# A nanobody against a Solimonas cysteine methyltransferase

The target is a cysteine methyltransferase from Solimonas, or possibly one domain of it. The site spans helices and their neighbouring loops, which the binder, a nanobody, meets with CDR2 and CDR3.

Target sequence: MGKLQEDFEKIWATIRRVPLGRVATYGQIAAESGFVKRPRLTAQALAHVPPGMEIPWHRIINAQGKSSLPEGSRGNREQLKRLKNEGVKIVKGKIDLEVYRWRPRSLAPLLD

Starting nanobody: EVQLVESGGGLVQPGGSLTLSCAASGFISSDSAMAWYRQAPGKKRELVAGIIFDFPPLYMDSVKGRFTISRDNAKNSVYLQMNSLRAEDTAVYYCATGSGPGPLSSPEFFDLWGQGTLVTVSS

Structure prediction before any mutation:
């Protein structure tokens, strides 16, 4: 079992914790998974989701509060549709992270 | 307006090899995902191999070690080298491109699809 696969599994587990109606950034997911300053690892894990695995990929957005999927692409439209159905307000493709960012409950005050 | 055109399909004996090519009629960003999917009669379209960014390719388990995906960004092309072909590889093979870091195994992330090329593996 390779280290990269183990890292992906941690990332996938973290993504599944993002609740309906909330969003997280690529870097936030990596940090919550133990990979500080590694947003590309989150993107890699998302690309490598195995066939049949269900995760809330649509809740992962960039640090500007926007989809990383090109405007108008099928994935972009699907992502925004799912977020709107979950009650996330989207204005010109932007989500207000102060309102909608996932704020996981901390049982470990050593997050920094 | 960009179109994907697959080529290289055909009839081949078990154990044989084929190279599939997919050429885009226009520019495809190097940040775009490119993938090969296949659909056998009576089955759903499934990922065969996908590539995005500089990440390692993703392969379905049944083709690992036998198939290789590669891309040539300068030619806006993606290739599938298929070795050690088996009867169960018989299918229509589709080239697809999509953008961003969505799952390669989820066809909803692919905006553009070719018309497909038939590969038949038979004696």

Numbering runs sequentially along each chain and follows no antibody scheme. All structures and effects here come from computation, and none has been measured.

At the start, CDR2 lies against the target's helical stretch from R40 to H48. CDR3 shares that stretch and extends over target V49, P51, W57 and the segment from S68 to G75. Each mutant is built on the template, meaning the best design so far.

## The CDR2 and CDR3 footprint

Mutant 1 combines L58T and F109E. In the template, L58 rests on target H48, and F109 lies against target W57, L69 and G75. With these replacements, predicted binding weakens sharply. No reliable pose emerges, and the template stays. A carboxylate probably suits the largely nonpolar patch at W57 poorly, though its effect cannot be separated from that of L58T.

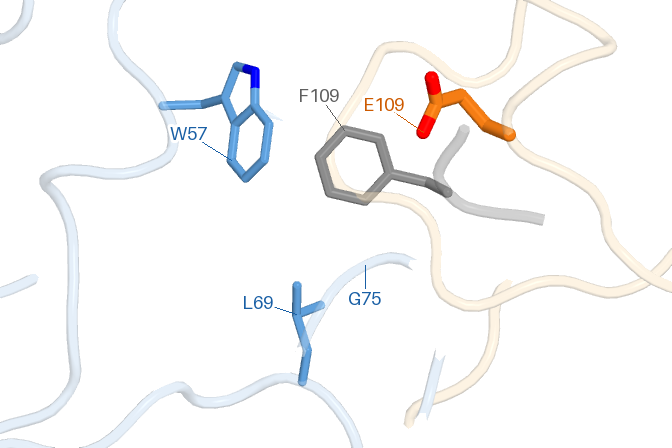
F109E beside target W57, L69 and G75, with the old side chain gray, the new one orange and target residues blue. Dashes in these pictures mark polar contacts in a single prediction; the text goes by what most predictions agree on, which may be fewer bonds.

Mutant 2 carries S99P, at a CDR3 serine that touches target P70. Engineered into the template, the replacement loosens modelled binding and is dropped. The proline keeps P70 and adds target S73, while binder F55 gains target R40. These contacts do not explain the loss; proline may restrict the loop's backbone unfavorably.

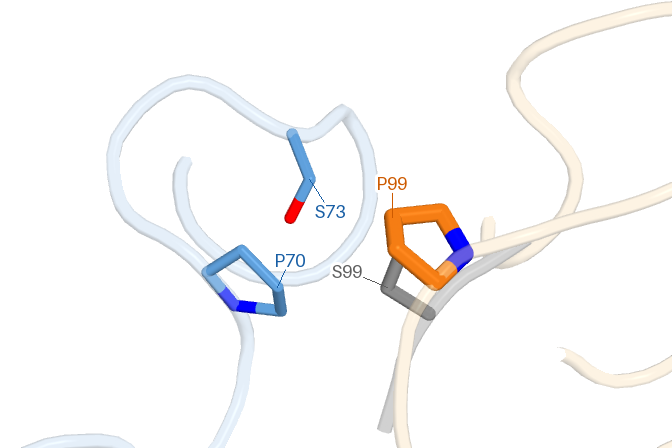
S99P with target P70 and S73.

Mutant 3 pairs G100M with F110Q in CDR3. G100 grazes target S68, L69 and P70, and the backbone of F110 hydrogen-bonds to target R74. With this pair, the binder may well bind far less avidly, according to the prediction. It cannot be placed with confidence, and neither change is kept. The loop may need glycine's small size, the phenyl ring's support, or both.

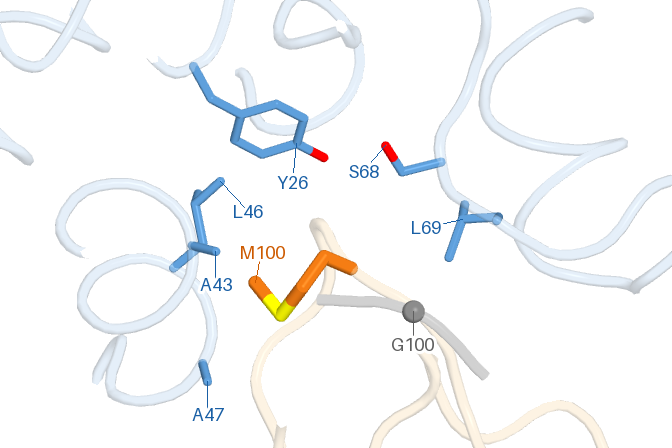
G100M among target Y26, A43, L46, A47, S68 and L69.

Mutant 4 makes P101L and S105M. P101 contacts target Y26, A43 and S68, while S105 hydrogen-bonds to the backbone of target V49 and touches P51. With both replacements, computed binding weakens, so the template stands. L101 lies on target L46 and L69, and M105 finds no lasting partner. Binder L104 also loses its backbone bond to target A47, and binder F55 leaves H48. Losing the hydrogen bonds that hold CDR3 in register is a plausible cost.

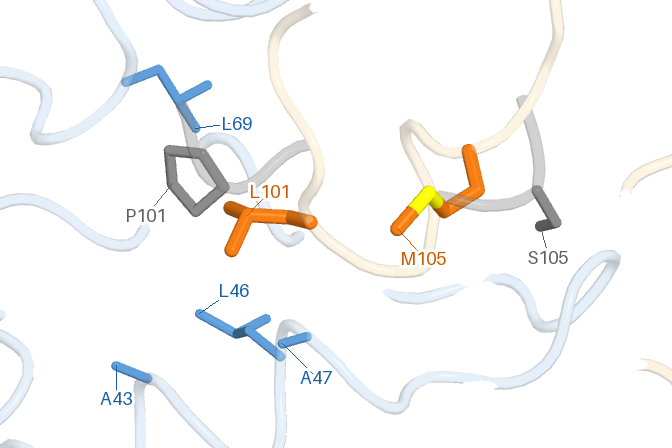
P101L and S105M near target A43, L46, A47 and L69, with the old binder laid onto the new pose.

Mutant 5 joins F55Y to S99D. F55 in CDR2 covers target A43, Q44 and H48, and S99 sits on target P70. Engineered into the template, the pair greatly loosens predicted binding, gives no dependable pose and is set aside. Either the added hydroxyl or the new charge could be costly to remove from water.

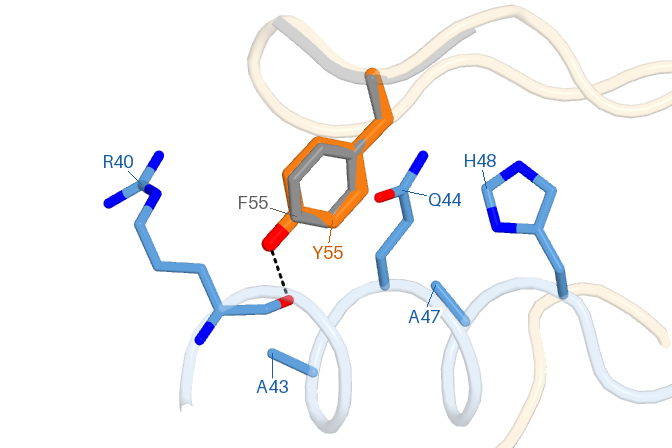
F55Y with target R40, A43, Q44, A47 and H48.

Mutant 6 combines L58Y and S99P, at the residues touching target H48 and P70 respectively. With these, the modelled binder may well hold the target much less avidly. Its placement is uncertain, and the template is unchanged. S99P is already unfavorable alone, and the larger drop suggests that tyrosine adds a cost in this setting.

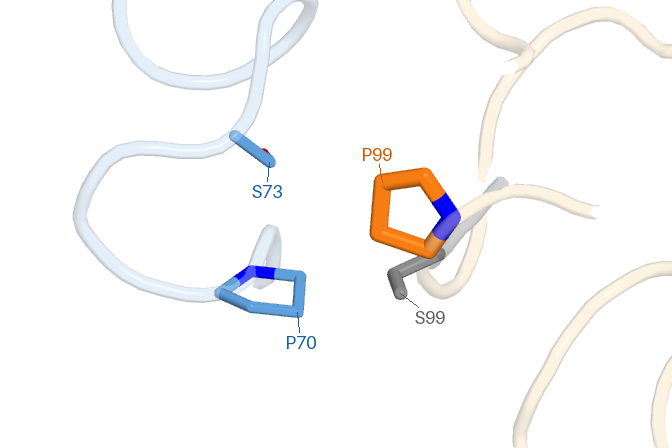
S99P next to target P70 and S73.

## CDR3 at target W57, L69 and P70

Mutant 7 carries F109L, at the ring lying against target W57, L69 and G75. With F109L, predicted binding improves, and this mutant becomes the template. Leucine keeps W57 and G75 but gives up L69. Binder F55 also loses target H48, and binder P101 loses target A43. The contacts alone do not account for the gain; a smaller nonpolar side chain may simply settle more easily beside W57.

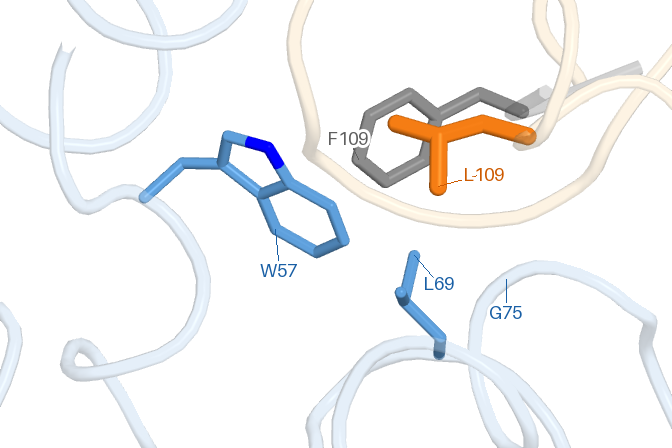
F109L against target W57, L69 and G75.

Mutant 8 introduces G100F, where the glycine now just brushes target L69 and P70. Engineered into the template, G100F loosens computed binding and is not retained, although the ring reaches target A47. Together with the earlier methionine, this suggests that position 100 favors a small, flexible residue.

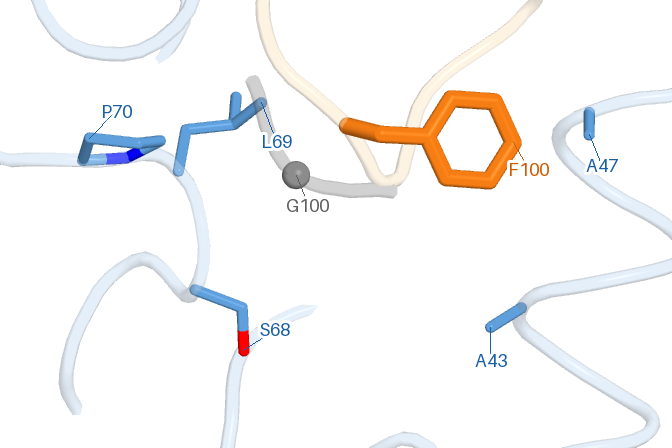
G100F with target A43, A47, S68, L69 and P70.

## Along the target's R40 to V49 stretch

Mutant 9 makes D54Y and P103L. D54 in CDR2 forms a salt bridge with target R40, and P103 in CDR3 rests on target V49 and W57. With the pair, the binder may well bind far less avidly in the model. No credible pose results, and both are discarded. Tyrosine cannot supply the charge that pairs with R40, a likely cost, but the leucine may contribute too.

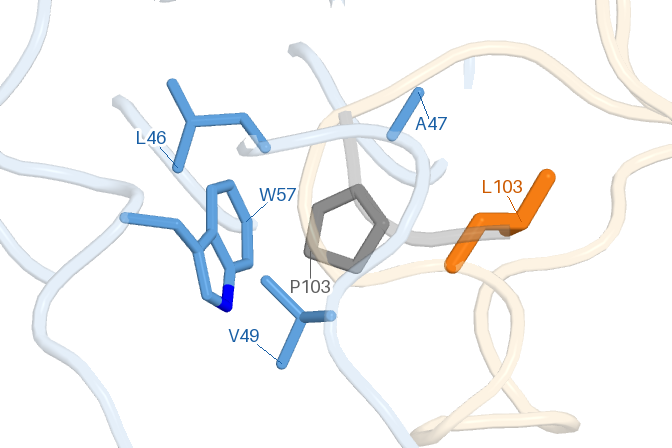
P103L with target L46, A47, V49 and W57.

Mutant 10 changes CDR2 with P56H and L58R. Both original residues meet target H48, P56 through a backbone hydrogen bond and L58 through packing. With these replacements, predicted binding weakens greatly, and the template stays. Both contacts survive, so they leave the drop unexplained. Lost proline rigidity or a positive charge beside H48 could be responsible.

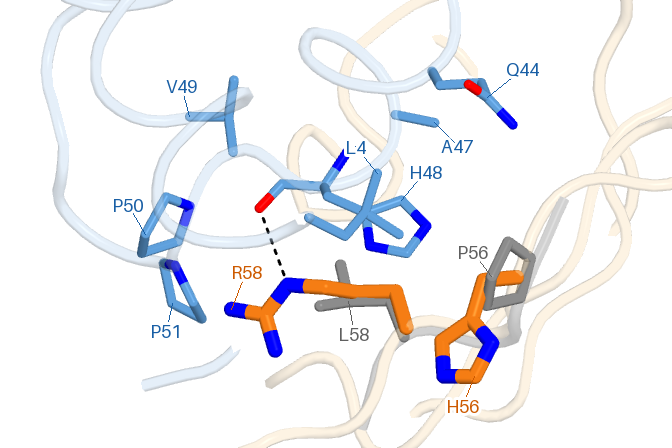
L58R and P56H with target L4, Q44, A47, H48, V49, P50 and P51.

Mutant 11 pairs L58Y with P103A, altering the contact with target H48 and that with V49 and W57. Engineered into the template, the pair markedly loosens modelled binding and is dropped. There is no trustworthy pose to inspect. Alanine may be too small to cover the nonpolar surface under P103, although neither replacement is tested alone.

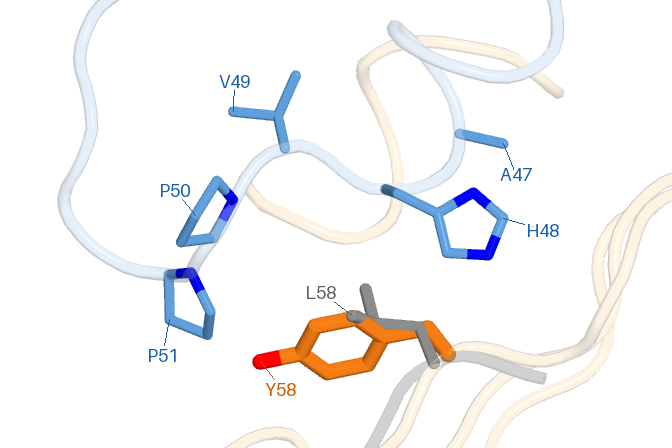
L58Y near target A47, H48, V49, P50 and P51.

Mutant 12 carries L104H. L104 lies on target A47, and their backbones share a hydrogen bond. With L104H, the prediction is that the binder may well bind far less avidly, so leucine stays. Histidine still touches A47, but the backbone bond is gone. Binder P103 leaves target V49, and a salt bridge from binder E108 to target R82 breaks, while binder L109 gains target E78. The more polar ring seems to unseat much of CDR3.

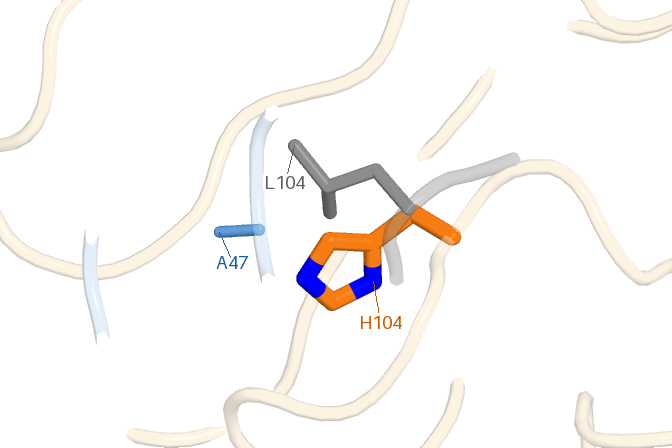
L104H beside target A47.

Mutant 13 makes F53T, at a CDR2 residue that only skims target R40. With F53T, computed binding weakens, and the template is kept. Threonine has no stable contact with the target. So little contact is lost that the ring may matter mainly for shaping CDR2.

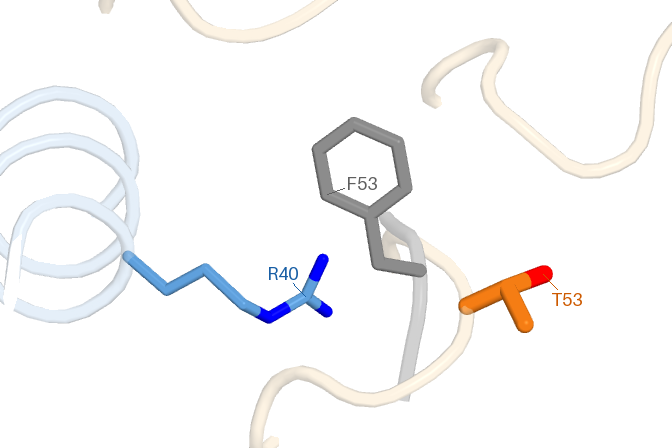
F53T beside target R40.

Mutant 14 combines D31G and P56L. D31 in CDR1 has no consistent target partner, while the backbone of P56 bonds to target H48. Engineered into the template, these replacements severely loosen predicted binding, and neither carries forward. G31 remains unengaged, L56 keeps the bond and packs against target Q44 and H48, and binder P101 regains target A43. However, binder D54 loses its bridge to R40, and F55 leaves A43 and Q44. As in mutant 10, proline may be what holds CDR2 in a useful shape, though D31G could share the blame.

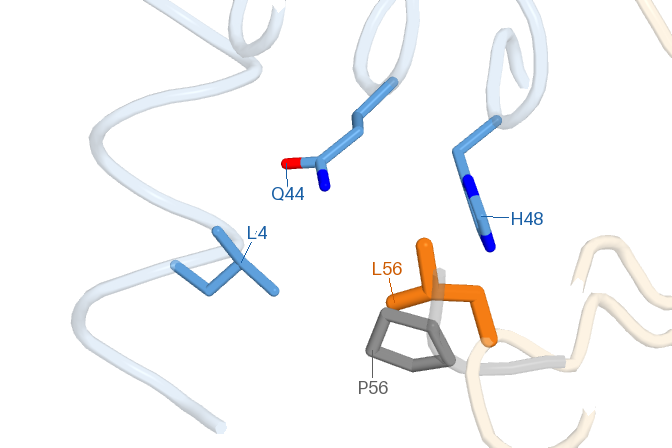
P56L with target L4, Q44 and H48.

## The middle of CDR3 and the H48 contact

Mutant 15 makes G102I and S106R. G102 lightly touches target L46 and A47, and S106 just reaches target W57. With the pair, the binder may well bind more avidly, as modelled, and it becomes the template. I102 packs against target L69, binder P101 joins it there, and binder L109 gains target E78, while P103 loses target V49. R106 sits near the like charge of target R82. Better burial of L69 may outweigh that repulsion, but the gain belongs to the pair.

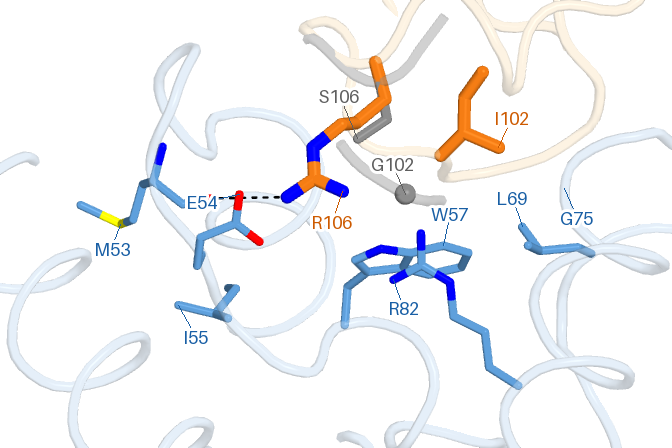
G102I and S106R with target M53, E54, I55, W57, L69, G75 and R82.

Mutant 16 combines L58Y and P103V. L58 rests on target H48, and P103 now lies on target W57. With these replacements, predicted binding improves, and both are kept. Y58 and V103 retain the same partners, while binder P101 regains target S68 and binder R106 forms a salt bridge with target E54. L58Y also appears in two much weaker mutants, so its value probably depends on context. Valine may let the remodelled CDR3 settle while still covering W57, but neither change is isolated.

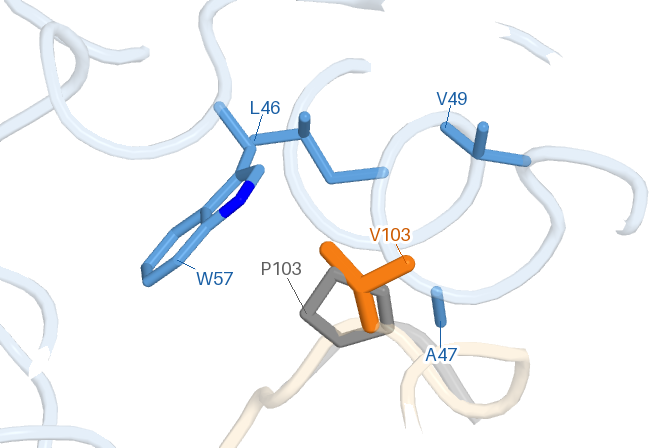
P103V with target L46, A47, V49 and W57.

## The whole interface

Mutant 16 is the best design overall, with predicted binding far better than at the start. It carries L58Y, G102I, P103V, S106R and F109L.

Final nanobody: EVQLVESGGGLVQPGGSLTLSCAASGFISSDSAMAWYRQAPGKKRELVAGIIFDFPPYYMDSVKGRFTISRDNAKNSVYLQMNSLRAEDTAVYYCATGSGPIVLSRPELFDLWGQGTLVTVSS

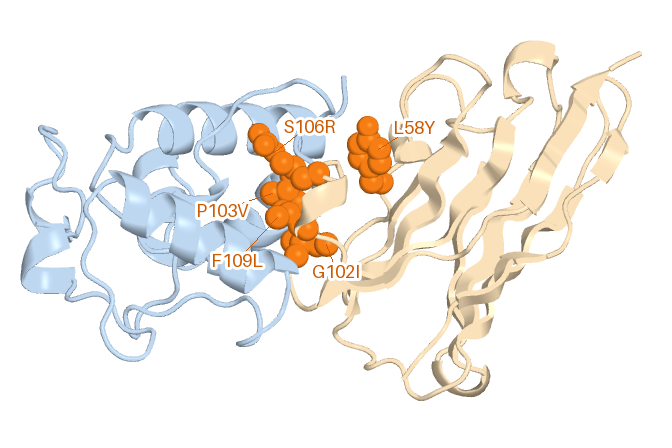
The final complex, with the target pale blue, the binder pale orange and side chains that differ from the start as orange spheres.

In CDR2, the predictions favor an acidic D54 facing target R40, a nonpolar ring at 55 over A43 and Q44, and proline at 56 with its backbone bonded to H48. Position 58 covers H48 with leucine or, in the final setting, tyrosine.

In CDR3, they favor moderately sized nonpolar side chains: P101 and I102 on target L69, V103 and L109 on W57, and L104 on A47. Hydrogen bonds from binder L104, S105 and D111 to the target backbone at A47, V49 and R74 appear to position the loop. Binder R106 and E108 add salt bridges to target E54 and R82.

The predictions argue most directly against histidine at binder position 104, and also against proline at 99, a bulky ring at 100 and threonine at 53. Paired replacements suggest, less certainly, avoiding new charges at 58, 99 and 109, and leaving D54, P56, P101 and S105 in place.